# Designing a minibinder for an FCD domain-containing protein

The target is an FCD domain-containing protein from Micrococcaceae.

Target sequence: MRRRLAIETYAAVQIDTQEETLTGLQSIVDQMRRAADVGVLQDVNELDLKFHELLVRSADSTHALQIWNNVQPRIRMQIYKLSARHSAIQDIPQEHQELVDAFRSNDKELIKERVKDHIIGSAQRLLSKENDSA

Starting binder: GKEEAKKALENKLLNYGEKWIALIKEEPEYLPEEAREALEDPEYFAEDLLEDIYDYYADQRKGILTKEEAKEVFEKAKAKVVELAKKL

All structures and effects described here come from computer predictions of how the two chains meet, and none is measured.

## Helix 1 and its neighbours

L23A/E51D/D52L is predicted to bind far more weakly than the starting design, our first parent. In the parent, Leu23 nestles among target Tyr10, His63, Ala64 and Ile67, Asp52 lies against target Arg3, and Glu51 grazes target Arg74. The mutant has no reliable placement. Alanine may leave a hydrophobic gap, while leucine removes a negative charge beside arginine.

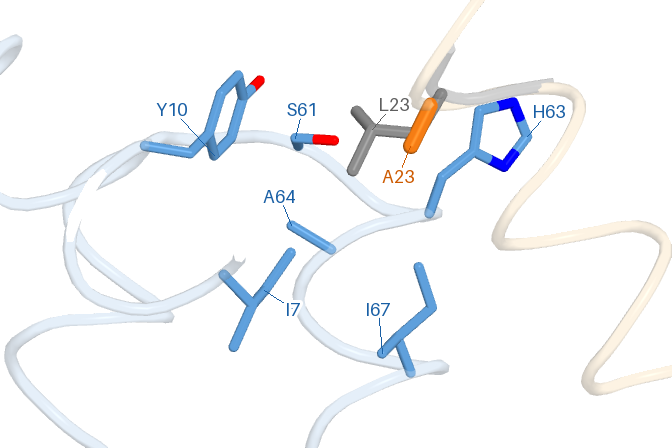
L23A is overlaid on the parent's pose near target Tyr10, His63, Ala64 and Ile67, with the old side chain gray, the new one orange and target residues blue. The close-ups each come from a single predicted structure, whose polar contacts are dashed; some don't hold up in repeat predictions, and the text doesn't count them.

With A22F/E26F/E27M, predicted affinity decreases sharply. The parent's Ala22 touches target His63, Glu26 hydrogen-bonds to it, and Glu27 rests on target Tyr10. No convincing complex emerges, perhaps because two new phenyl rings crowd the histidine.

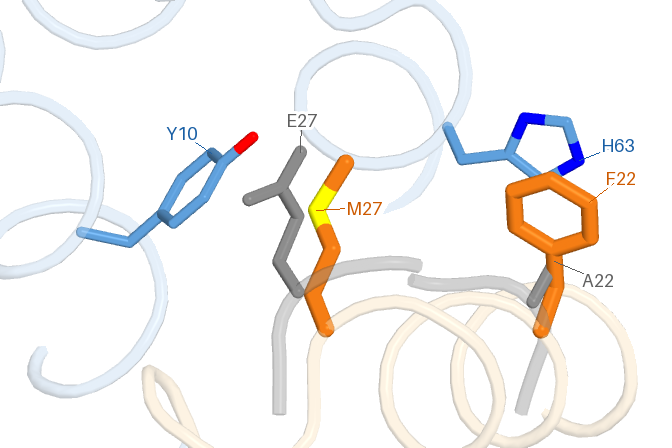
A22F and E27M are shown with target Tyr10 and His63.

K19W/E37K/Y56N is expected to reduce affinity greatly. The parent sets Lys19 against target Gln66 and Ile67, pairs Glu37 with target Arg2, and rests Tyr56 on target Pro73. The mutant's position is uncertain, but added bulk, a reversed charge and a lost ring could each contribute.

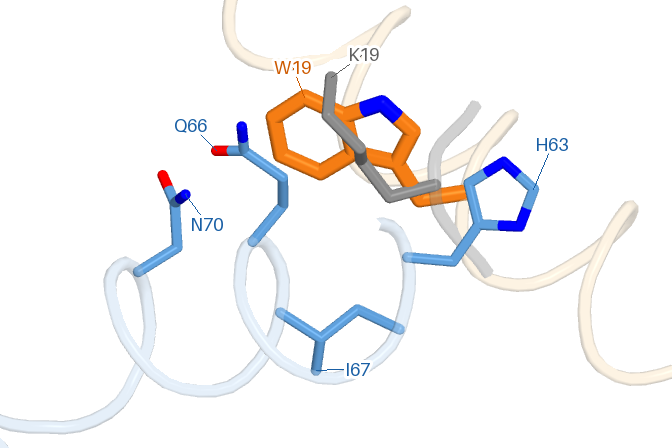
K19W is shown with target His63, Gln66, Ile67 and Asn70.

E27I/E37R/I53R is also predicted to bind much more weakly, and it finds no dependable orientation. Besides replacing Glu27 next to target Tyr10, it puts arginine where Glu37 pairs with target Arg2 and where Ile53 meets target Val71. Charge repulsion and a charge forced against a nonpolar surface are plausible causes.

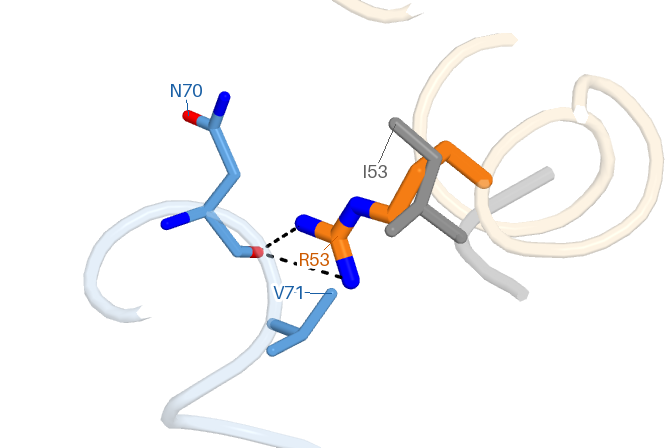
I53R is shown with target Asn70 and Val71.

## Helices 3 and 4

E51D/E72A/A77V is expected to enhance affinity and becomes the parent. Asp51, like the glutamate before it, only brushes target Arg74, while binder positions 72 and 77 in helix 4 make no lasting target contact. The contacts do not explain the gain.

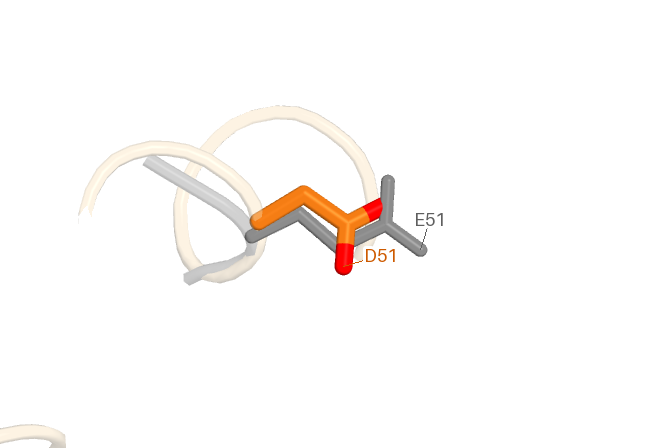
E51D is shown with no target residue close enough to draw.

## The surfaces around target Tyr10, Arg2 and Asn70

Predicted affinity decreases steeply for L23I/Y30S/D52S. The parent's Leu23 and Tyr30 both touch target Tyr10, and Asp52 lies against target Arg3. The mutant docks differently: Ile23 meets target Lys81, Arg85 and Leu127, Ser30 hydrogen-bonds to that lysine, and Ser52 touches target Met1. Together, the mutations seem to remove too much support for the original arrangement.

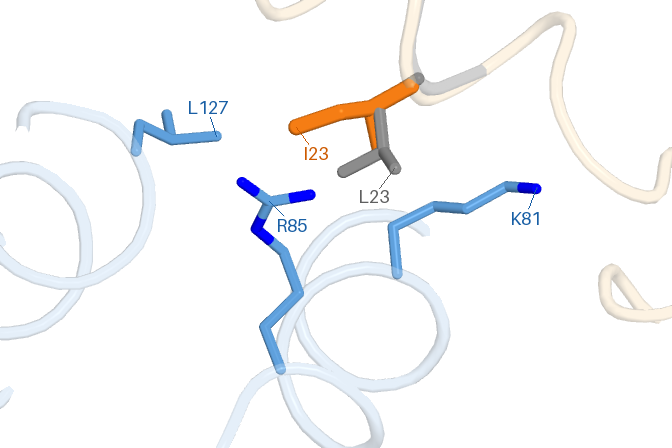
L23I is shown near target Lys81, Arg85 and Leu127, with the parent overlaid on the new pose.

E37D/I53L/Y57M is predicted to bind more weakly. Asp37 keeps the salt bridge to target Arg2, and Leu53 touches target Asn70 as well as Val71. Methionine, however, lacks the hydroxyl of Tyr57, and the hydrogen bond to the backbone of target Asn70 disappears. That is the likeliest cost, though it is not tested alone.

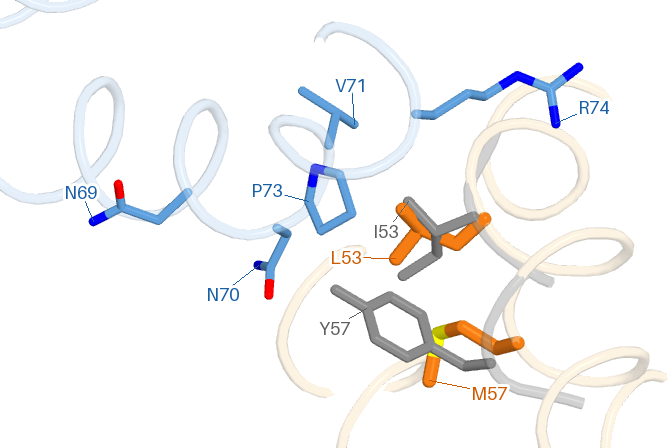
I53L and Y57M are shown with target Asn70, Val71, Pro73 and Arg74.

A large decrease in predicted affinity follows E26D/E37P/F45Y. The shorter Asp26 hardly reaches target His63, Pro37 gives up the salt bridge to target Arg2, and position 45 stays marginal to target Arg3. Binder Tyr30 also moves from target Val13 and Gln14 to Ala64, and Leu23 leaves target Tyr10. Proline may distort helix 2 and unsettle the preceding loop.

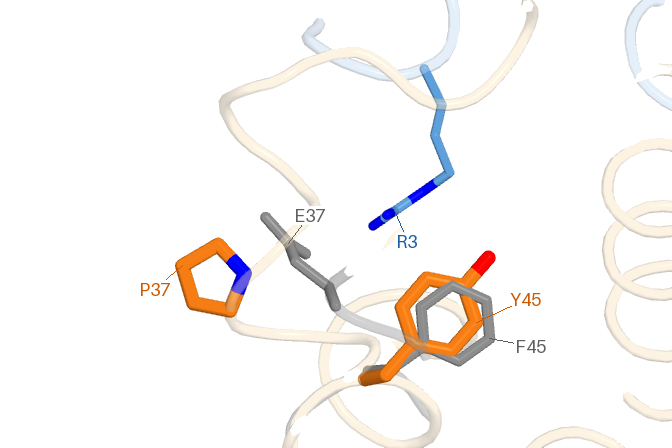
E37P and F45Y are shown near target Arg3, with the parent overlaid on the new pose.

A22S/L23I/E37D is expected to reduce affinity substantially. Ser22 still touches target His63, Asp37 still pairs with target Arg2, and Glu27 gains a hydrogen bond to target Tyr10. Ile23 keeps target Tyr10 and Ala64 but loses His63 and Ile67. Isoleucine branches closer to the backbone than leucine, so its shape probably suits this hollow less well.

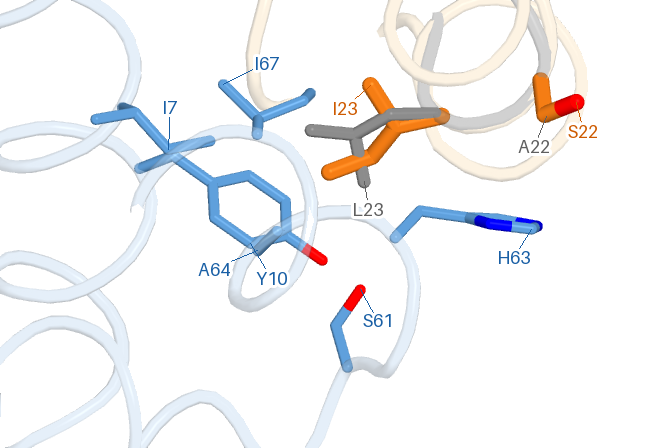
L23I and A22S are shown with target Tyr10, His63, Ala64 and Ile67.

## Helix 1 against target Ile67 and its surroundings

For W20F/R36I/A72K, predicted affinity decreases. Binder positions 36 and 72 stay off the target. Phe20 retains tryptophan's contacts with target Arg3 and Ile67 but exchanges Ile7 for Ala6. The binder's loop gains contacts, while Leu23, Glu37 and Ile53 lose target Ile67, Arg2 and Val71, respectively. The smaller ring may let the binder shift.

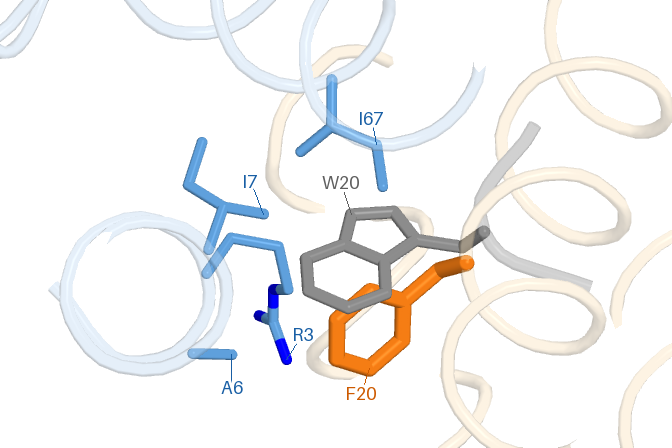
W20F is shown with target Arg3, Ala6, Ile7 and Ile67.

K19E/E26F/E27K is predicted to bind far more weakly. Glu19 hydrogen-bonds to target His63, whereas lysine bonds to target Gln66. Phe26 gives up its own bond to that histidine, and Lys27 remains on target Tyr10. The salt bridge from binder Glu37 to target Arg2 also breaks, so the disturbance appears to spread beyond the mutated sites.

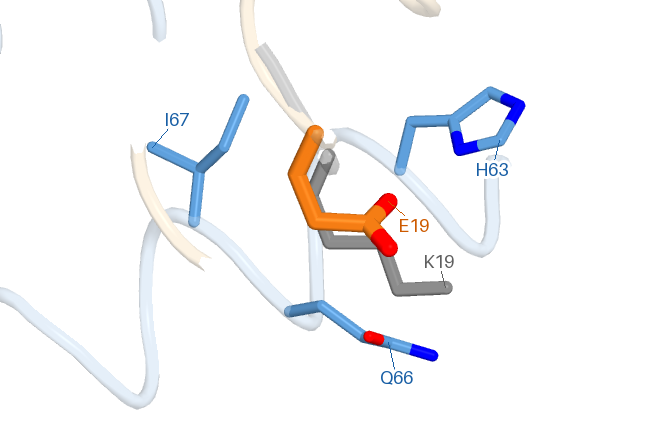
K19E is shown with target His63, Gln66 and Ile67.

W20F/D48P/Y57W is expected to reduce affinity severely, and the model cannot place it with confidence. It shrinks the ring against target Ile67, removes the Asp48 salt bridges to target Arg2 and Arg3, and replaces the tyrosine that bonds to target Asn70. Proline could also disrupt helix 3.

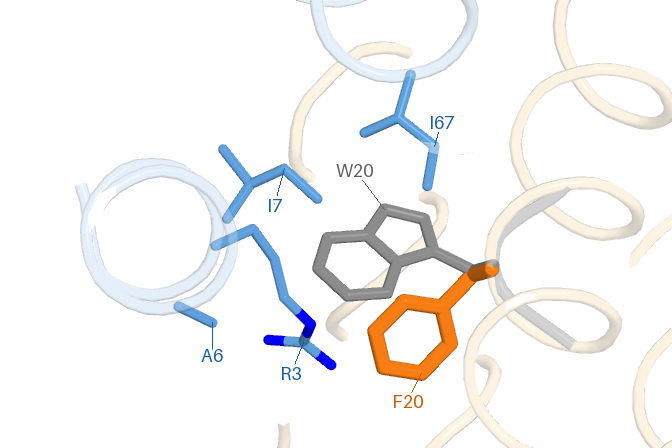
W20F is overlaid on the parent's pose near target Arg3, Ala6, Ile7 and Ile67.

E18S leaves predicted affinity essentially unchanged, and the parent is retained. Neither side chain makes steady contact with the target, which probably explains the tolerance.

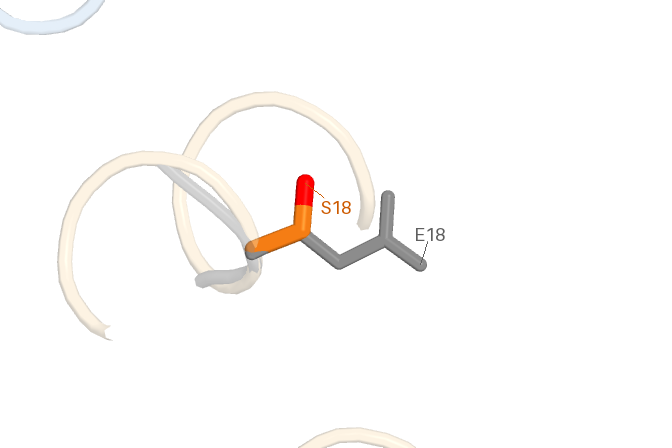
E18S is shown with no target residue near enough to draw.

K12E/N15L/Y16H is predicted to bind more weakly. Position 12 loses a faint contact with target Asn70, and Leu15 cannot keep asparagine's hydrogen bond to it. His16 supplies a new bond there but lacks tyrosine's packing against target Ile67. Binder Tyr57 also loses its bond to target Asn70, and Tyr56 leaves target Met77. The new contacts, including a salt bridge from Glu34 to target Arg3, apparently fail to compensate.

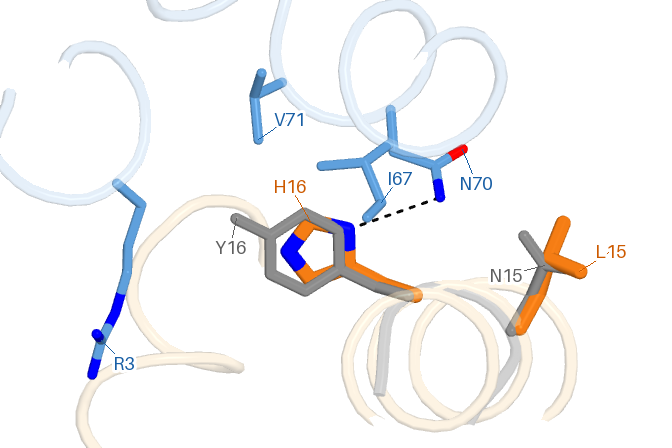
Y16H and N15L are shown with target Ile67, Asn70 and Val71.

Predicted affinity decreases greatly with Y16F/E37D/L49K, for which no trustworthy complex is found. The parent's Tyr16 covers target Ile67 and Asn70, Glu37 pairs with target Arg2, and Leu49 lies against target Arg3. The first two mutations are conservative, so suspicion falls on placing lysine beside arginine.

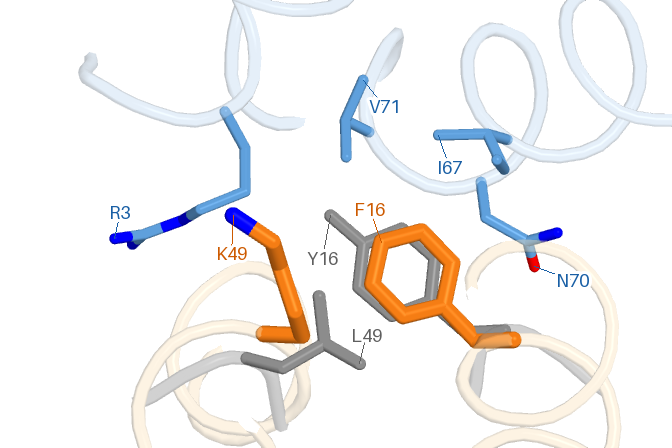
Y16F and L49K are shown with target Arg3, Ile67, Asn70 and Val71.

## The loop and the flanking helices

N11D/E27A/Y30L is predicted to bind more tightly and is carried forward as the parent. Binder position 11 has no steady target contact, and Ala27 largely withdraws from target Tyr10. Leu30 keeps target Tyr10 and Gln14 but releases Val13, while Leu31 gains contact with the tyrosine. Smaller nonpolar side chains may fit the loop better around that ring, even though Glu26 loses its bond to target His63.

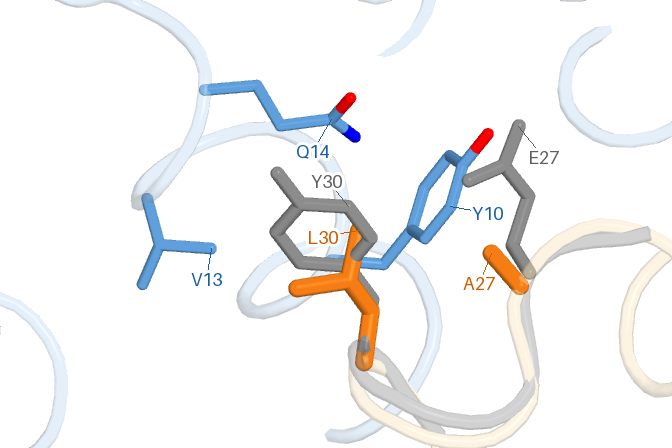
Y30L and E27A are shown with target Tyr10, Val13 and Gln14.

L31M/L49A/D52A is expected to reduce affinity considerably. Met31 keeps target Tyr10 but loses Ala6, and Ala49 scarcely reaches target Arg3. Ala52 preserves the backbone hydrogen bond to target Arg74 but loses both packing and a salt bridge with Arg3. Although Glu37 now pairs with that arginine, stripping its close neighbours is probably costly. Binder Asn15 also loses its bond to target Asn70.

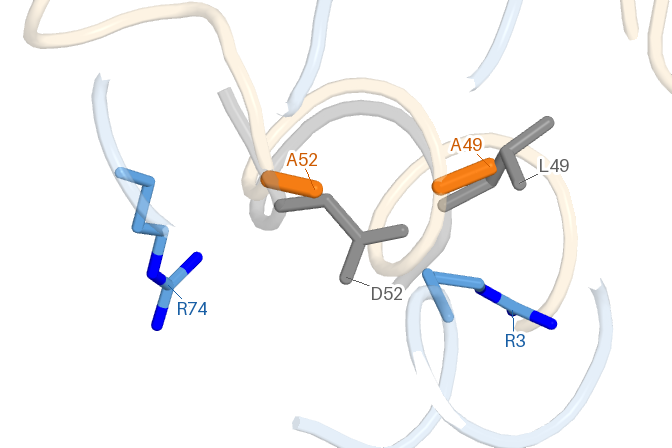
D52A and L49A are shown with target Arg3 and Arg74.

With K19A, predicted affinity increases, and this mutant becomes the parent. Alanine keeps contact with target Ile67 but gives up lysine's packing and hydrogen bond with target Gln66. Binder Glu34 gains a salt bridge to target Arg2 and Ile53 reaches target Asn70, while Trp20 leaves target Ile7. A small side chain may let the helix settle better, so even a hydrogen-bonding residue can be worth trimming.

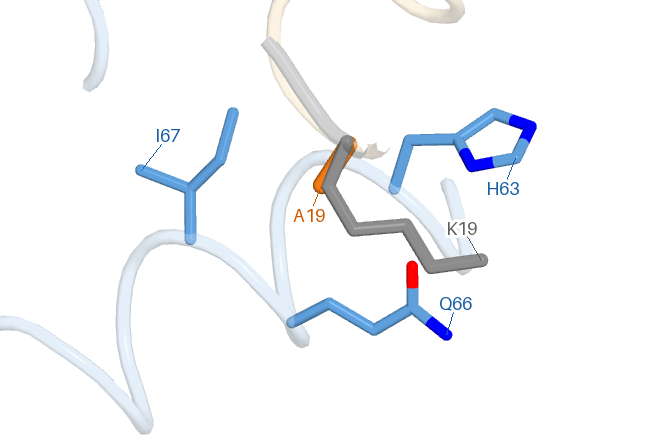
K19A is shown with target His63, Gln66 and Ile67.

## The complete interface

The best design carries N11D/K19A/E27A/Y30L/E51D/E72A/A77V. It is predicted to bind far more tightly than the starting design, with a confidently modelled interface.

Final binder: GKEEAKKALEDKLLNYGEAWIALIKEAPELLPEEAREALEDPEYFAEDLLDDIYDYYADQRKGILTKEEAKAVFEKVKAKVVELAKKL

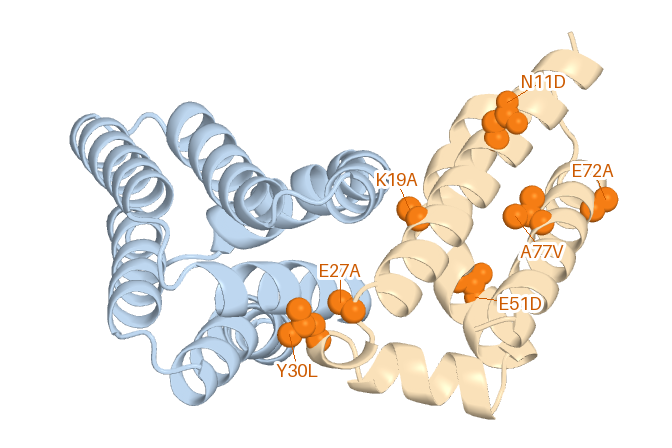
The whole final complex shows the target in pale blue, the binder in pale orange and side chains changed from the start as orange spheres.

The predictions favor a hydrophobic centre on binder helix 1: aromatic Tyr16 and Trp20 against target Ile67, and Leu23 among target Tyr10, His63, Ala64 and Ile67. Beside these, position 19 does best with alanine, the only improvement isolated by a single mutation. In the loop, the favored combination is a small residue at 27 with leucines at 30 and 31 against target Tyr10.

Target Arg2 and Arg3 appear to want acidic partners, supplied by binder Glu34, Glu37, Asp48 and Asp52, with Leu49 providing nonpolar packing. Binder Asn15 and Tyr57 hydrogen-bond to target Asn70, and Glu26 again bonds to target His63. Nonpolar Ile53 and aromatic Tyr56 cover target Val71, Pro73 and Met77.

The predictions disfavor positive charges near the two target arginines, proline in the contacting helices, bulky rings beside target His63, and smaller or differently branched residues at binder positions 20 and 23. These cautions are inferences from mutants that carry several changes at once.